Engineer: The target is an HPt domain-containing protein from Geodermatophilaceae: MTAPSESPADTGARRADEYLQLLADGRSEDAEALLTGLTDVRELVFLGAGLTTRARRTGRTLPTAMRAQASARQVLLGQLRDRNRFDLDGLRSWLREAAAEVQTVQRLAEAARQRLGDQASAG

The starting nanobody, numbered sequentially along its chain, is: QLQLVESGGGLVQAGGSMRLSCAASGSTFSGYGGWHRQAPGKQRELVAAILGRLTGYDDSVKGRFTISRDNTKNTVYLQMNSLKVEDTAVYYCARDSITDISYKLYWGQGTQVTVSS

Modelled complex:
Amino acid sequence: MTAPSESPADTGARRADEYLQLLADGRSEDAEALLTGLTDVRELVFLGAGLTTRARRTGRTLPTAMRAQASARQVLLGQLRDRNRFDLDGLRSWLREAAAEVQTVQRLAEAARQRLGDQASAG
Amino acid sequence: QLQLVESGGGLVQAGGSMRLSCAASGSTFSGYGGWHRQAPGKQRELVAAILGRLTGYDDSVKGRFTISRDNTKNTVYLQMNSLKVEDTAVYYCARDSITDISYKLYWGQGTQVTVSS
Repeated sequence: MTAPSESPADTGARRADEYLQLLADGRSEDAEALLTGLTDVRELVFLGAGLTTRARRTGRTLPTAMRAQASARQVLLGQLRDRNRFDLDGLRSWLREAAAEVQTVQRLAEAARQRLGDQASAG
Repeated sequence: QLQLVESGGGLVQAGGSMRLSCAASGSTFSGYGGWHRQAPGKQRELVAAILGRLTGYDDSVKGRFTISRDNTKNTVYLQMNSLKVEDTAVYYCARDSITDISYKLYWGQGTQVTVSS
């Protein structure tokens, strides 16, 4: 059997996407099971890095007025992780907030794009 | 939109303690509450923040300052212990209002904290 080697960072990114998709589908119990099923601090940290990367990527697409706020919230989330990385429940609590931030930024980015499309159509 | 009222500042001796309060009025609160400070000639910097159940602190205040929230009073607090002259600044409360079309951080008026040696 060939065991494909996925780096810890790539695994974390894949899990971040899986977690976000479960949340988007309203599968709250499955999303929670994903978090509780990871019992290694390092795996939770890499999942969080995946979430952070996604929030920052989407945050750069926000209207200019919102980008400073998005950056400030990412700094906050990093500092909050630092206070909560010493136990699994603390990290899971942080992951829930980090995922919520991805969802918020994505929603704002989509709403901004729709407003631009609506203004162009009305013109 | 939020209206923020800060209280609790003033003059205190180095080594002393002080508690700042940030009461928000209005209907909508998201999970963010934060305290920032601005010393003369310097840029405003994050001191402490709370988001949901998570807290975070600037390294210069860790172990001395504690942020907390009372949702029933819609108030965020900053307990400041072991105050140093370097903590002298105007302290601003920040809260957010996030909707489908708003991603805004609202600021209080600022309260002066002066730590005398």

Analyst: All structures and binding outcomes here are computed predictions, not laboratory measurements.

Engineer: What happens with p.Leu54Asp, p.Asp96Thr and p.Tyr103Ala in the nanobody?

Analyst: The variant comes out far behind the start in the prediction, with no reliable placement on the target. Originally, Leu54 in CDR2 sits against target Leu80 and Trp94. In CDR3, Asp96 forms a salt bridge with target Arg73, and Tyr103 hydrogen-bonds to target Arg73 and Glu101. Burying a charge, breaking the bridge or removing the ring could each be responsible.

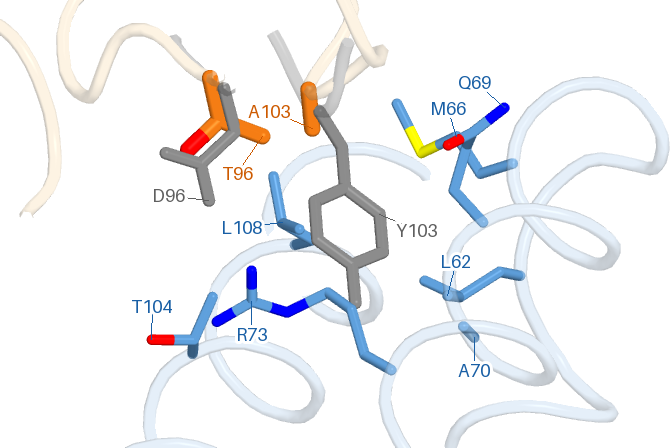
Nanobody mutations p.Tyr103Ala and p.Asp96Thr, old side chains gray and new orange, with target residues including Gln69 and Arg73 in blue. Dashes in these pictures mark polar contacts in a single prediction; only those that persist from model to model count as bonds in the text.

Engineer: What about p.Tyr57Trp in CDR2?

Analyst: It comes out about level, so the start remains the running best. Tyrosine rests against target Arg83, whereas tryptophan has a backbone hydrogen bond to it. The larger ring apparently adds little.

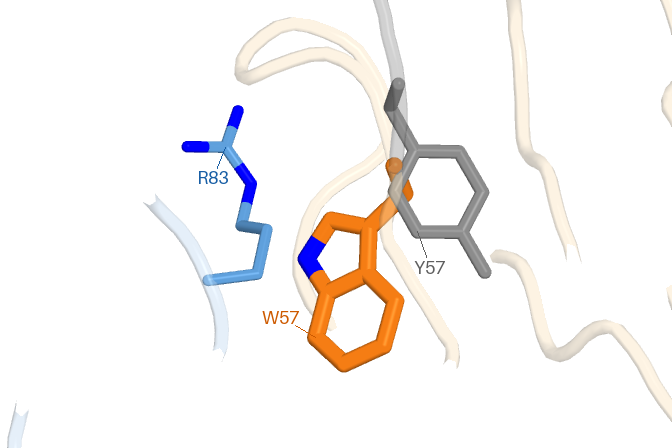
Mutation p.Tyr57Trp beside target Arg83.

Engineer: And p.Ile101Thr in CDR3?

Analyst: This comes out ahead in the prediction and becomes the running best. Both side chains only graze target Met66 and Arg115, so local contacts don't explain the gain. New contacts elsewhere may contribute, including a salt bridge from nanobody Asp58 to target Arg83.

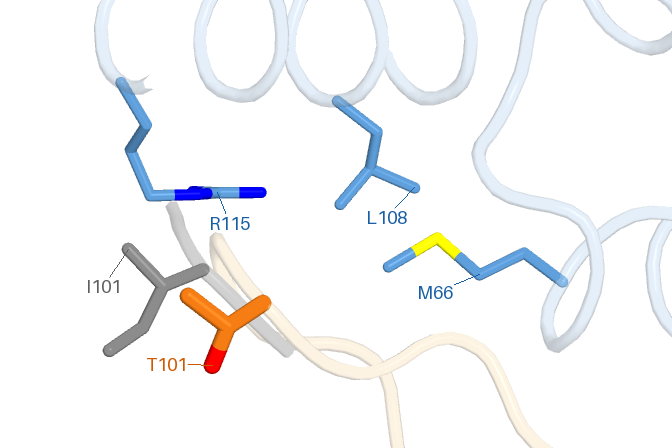
Mutation p.Ile101Thr with target Met66, Leu108 and Arg115.

Engineer: Keeping Thr101, how does p.Leu54Ile fare?

Analyst: It falls far behind in the prediction. Leucine nestles among target Leu80, Ser93, Trp94 and Glu97, while isoleucine leaves the complex uncertain. Both are hydrophobic and equal in size, suggesting that branching next to the backbone fits poorly here.

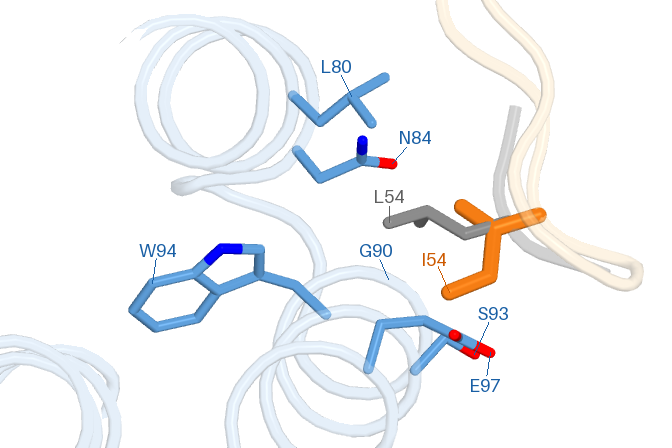
Mutation p.Leu54Ile among target Leu80, Ser93, Trp94 and Glu97.

Engineer: What do p.Arg53Ser and p.Tyr57Gln do together?

Analyst: The prediction puts them ahead, and both carry forward. In CDR2, Arg53 only brushes target Glu97, whereas Ser53 makes a backbone hydrogen bond to it. Gln57 keeps the backbone hydrogen bond to target Arg83 that tyrosine has by this stage. Smaller polar residues may let the loop settle better, though this variant cannot divide the credit.

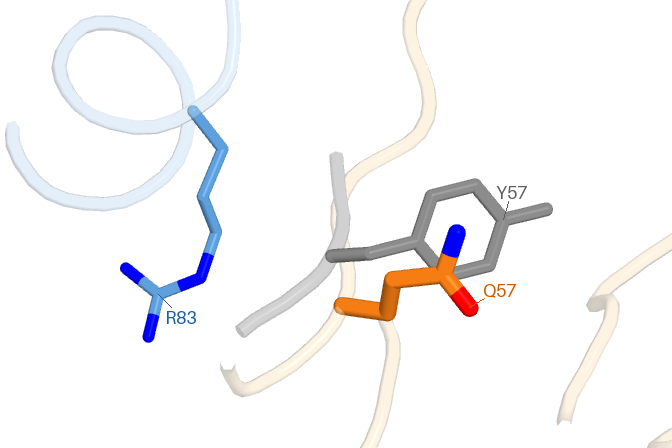
Mutation p.Tyr57Gln beside target Arg83.

Engineer: How about p.Tyr32Met with p.Tyr103His?

Analyst: That pair comes out far behind the running best, without a dependable pose. Tyr32 in CDR1 lies against target Leu76, while Tyr103 contacts target Met66, Gln69, Ala70 and Leu108 and hydrogen-bonds to Glu101. Methionine lacks a ring and histidine has less reach, so either could disturb the fit.

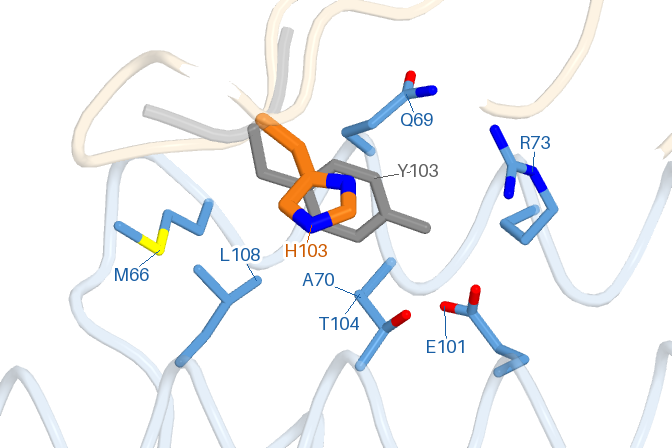
Mutation p.Tyr103His with target Met66, Gln69, Glu101 and Leu108.

Engineer: And p.Leu51Gly with p.Asp58Phe, both in CDR2?

Analyst: They land far behind in the prediction, and no convincing complex forms. Leu51 ordinarily covers target Arg73, Leu77 and Leu80, and Asp58 pairs with target Arg83. Glycine removes hydrophobic bulk and phenylalanine removes the charge; either loss may matter.

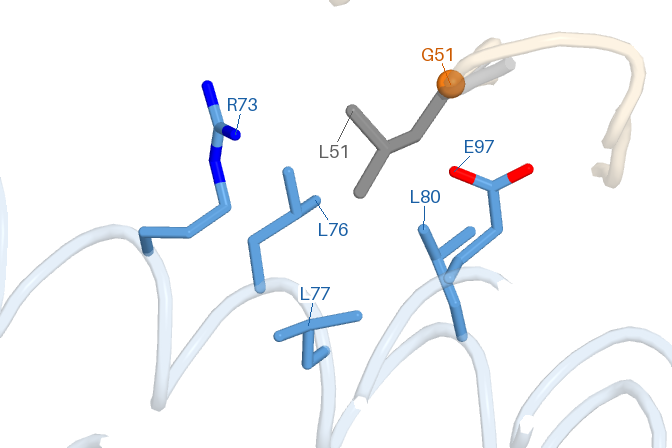
Mutation p.Leu51Gly with target Arg73, Leu76, Leu77 and Leu80.

Engineer: What does p.Ser53Gly do alone?

Analyst: It comes out far behind. The backbone hydrogen bond to target Glu97 fades to a glancing contact, and nanobody Leu51 loses target Arg73. Arginine at position 53 also lacks that bond, so glycine's added flexibility may be the larger problem.

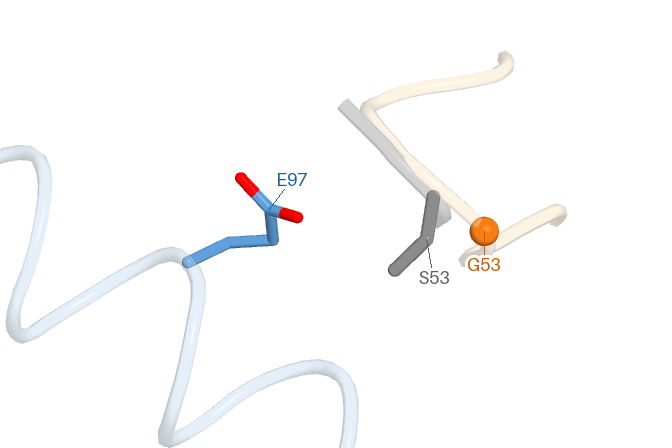
Mutation p.Ser53Gly beside target Glu97.

Engineer: What about p.Leu54Thr, p.Gly56Trp and p.Asp100Trp?

Analyst: In the prediction, this variant is far behind and cannot be placed reliably. Threonine shrinks the side chain facing target Leu80 and Trp94. The tryptophans add bulk where Gly56 skims target Arg83 and where Asp100 meets target Ala111 and Arg115. Lost packing and crowding are both plausible.

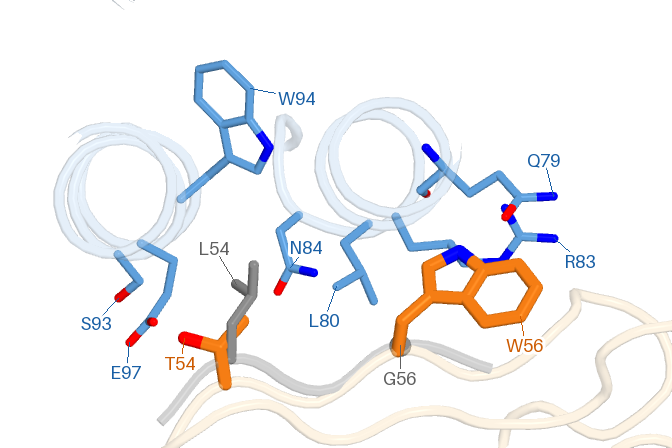
Mutations p.Leu54Thr and p.Gly56Trp with target Leu80, Arg83 and Trp94.

Engineer: And p.Tyr32Phe, p.Ile98Asn and p.Thr101Phe?

Analyst: Together they come out far behind, with the pose unresolved. In the running best, Tyr32 meets target Leu76, Ile98 meets target Thr104 and Leu108, and Thr101 meets target Arg115. Polar asparagine may suit its patch poorly, but the missing hydroxyl at 32 or the ring at 101 could also count.

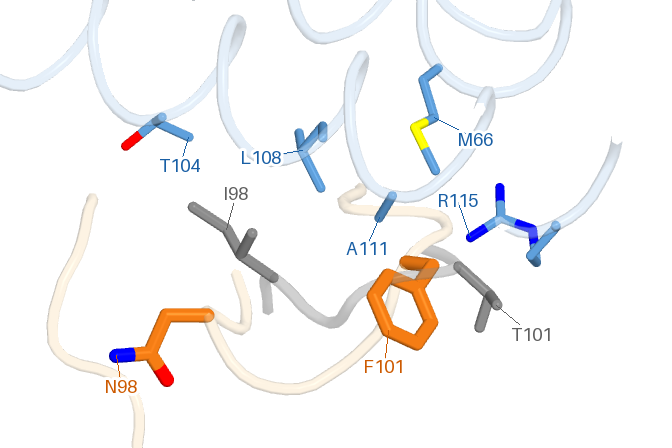
Mutations p.Ile98Asn and p.Thr101Phe with target Thr104, Leu108 and Arg115.

Engineer: How do p.Tyr103Gln and p.Leu105Thr fare?

Analyst: The prediction leaves them far behind, with no trustworthy arrangement. Leu105 only grazes target Gln69, whereas Tyr103 packs broadly and bonds to target Glu101. Losing the ring seems the likelier cause, though it isn't isolated here.

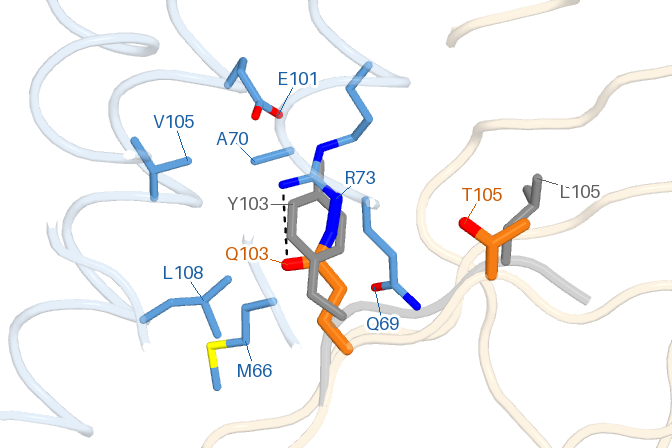
Mutations p.Tyr103Gln and p.Leu105Thr with target Gln69, Glu101 and Leu108.

Engineer: What happens with p.Asp100Gly?

Analyst: It comes out far behind. In CDR3, Asp100 rests on target Ala111 and has a backbone hydrogen bond to target Arg115; glycine scarcely reaches either. Several CDR2 contacts also disappear, so a looser CDR3 may shift the whole nanobody.

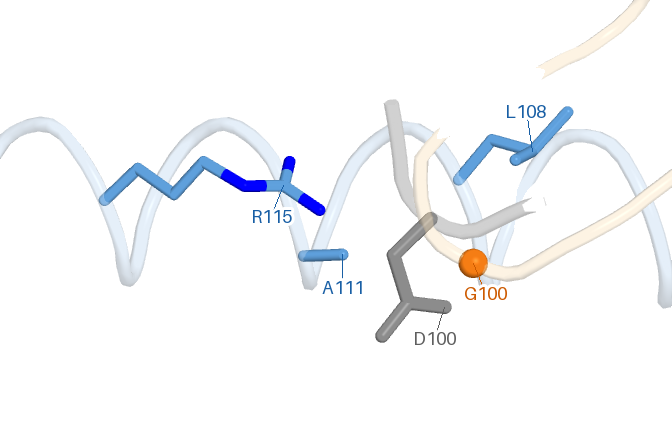
Mutation p.Asp100Gly with target Leu108, Ala111 and Arg115.

Engineer: And restoring tyrosine with p.Gln57Tyr?

Analyst: That comes out behind in the prediction, so glutamine stays. The backbone hydrogen bond to target Arg83 is lost, as is the one between nanobody Ser53 and target Glu97. Alongside Ser53, glutamine appears to seat the loop better.

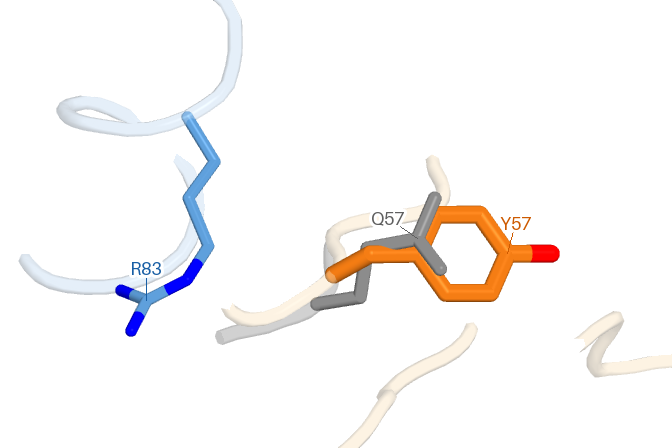
Mutation p.Gln57Tyr beside target Arg83.

Engineer: What about p.Tyr103Ile by itself?

Analyst: The variant drops far behind in the prediction. Isoleucine still touches target Gln69, Ala70 and Leu108, but loses Met66 and the hydrogen bond to Glu101. Hydrophobicity alone seems insufficient without tyrosine's long ring and hydroxyl.

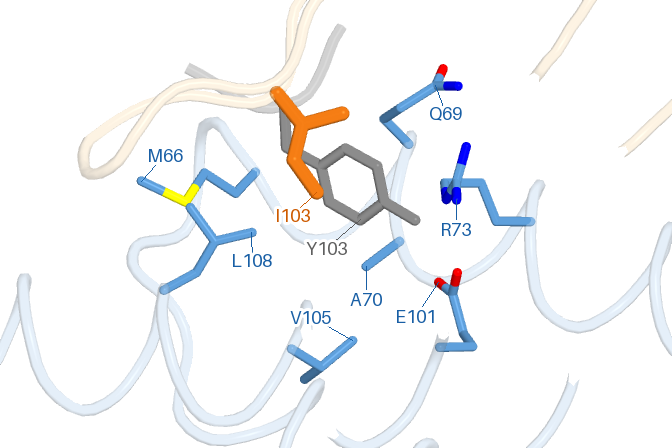
Mutation p.Tyr103Ile with target Met66, Gln69, Ala70, Glu101 and Leu108.

Engineer: How do p.Gly31Ser, p.Gly56Leu and p.Ser102Thr do?

Analyst: They come out ahead, giving a new running best. Where Gly56 hardly makes contact, Leu56 lies against target Gln79, Leu80 and Arg83. Ser31 in CDR1 newly grazes target Glu97, and Thr102 in CDR3 brushes target Leu108 as well as Met66. Nanobody Ser53 loses its hydrogen bond, which therefore seems dispensable. Leucine's added packing is a plausible benefit, but no variant separates the three.

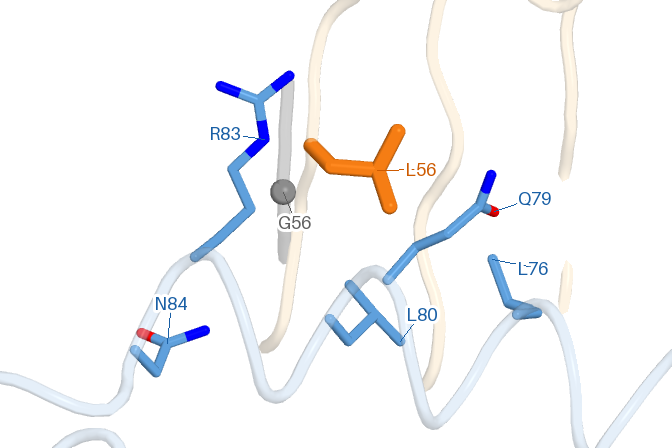
Mutation p.Gly56Leu with target Gln79, Leu80 and Arg83.

Engineer: And p.Ala49Leu, p.Gly52Lys and p.Gln57Tyr on that background?

Analyst: The prediction puts them far behind, with no settled pose. Ala49 and Gly52 lightly touch target Leu76 and Glu97, respectively, so larger residues may crowd CDR2. Replacing Gln57, which bonds to target Arg83, is already unfavorable alone.

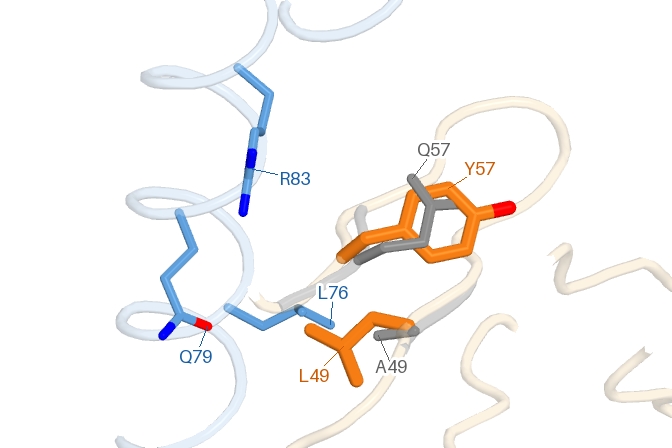
Mutations p.Ala49Leu and p.Gln57Tyr with target Leu76, Gln79 and Arg83.

Engineer: Which variant ranks highest overall?

Analyst: The one carrying p.Gly31Ser, p.Arg53Ser, p.Gly56Leu, p.Tyr57Gln, p.Ile101Thr and p.Ser102Thr. It comes out far ahead of the start, with a confidently predicted interface: QLQLVESGGGLVQAGGSMRLSCAASGSTFSSYGGWHRQAPGKQRELVAAILGSLTLQDDSVKGRFTISRDNTKNTVYLQMNSLKVEDTAVYYCARDSITDTTYKLYWGQGTQVTVSS

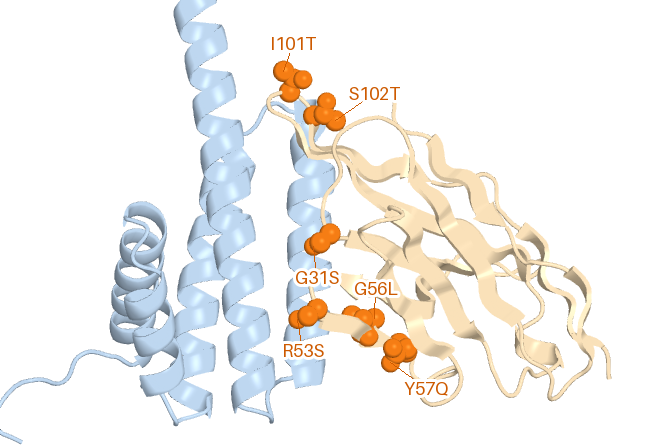
The whole final complex, target pale blue and nanobody pale orange, with side chains that differ from the start as orange spheres.

Engineer: What does this target want from a binder?

Analyst: The predictions favor closely fitted hydrophobic side chains along its helices. Nanobody leucines 51, 54 and 56 surround target Leu80, Tyr32 covers target Leu76, and Ile98 meets target Thr104 and Leu108. Tyrosine is preferred at nanobody position 103, combining broad packing with a hydrogen bond to target Glu101. Nanobody Asp96 and Asp59 complement target Arg73 and Arg83, respectively, while Ser53, Gln57, Asp100 and Thr101 are the favored polar loop residues.

The clearest things to avoid in the nanobody are isoleucine at 54 or 103 and glycine at 53 or 100. Bulky residues at 49 and 52 also look unfavorable, though that evidence comes only from combined mutations.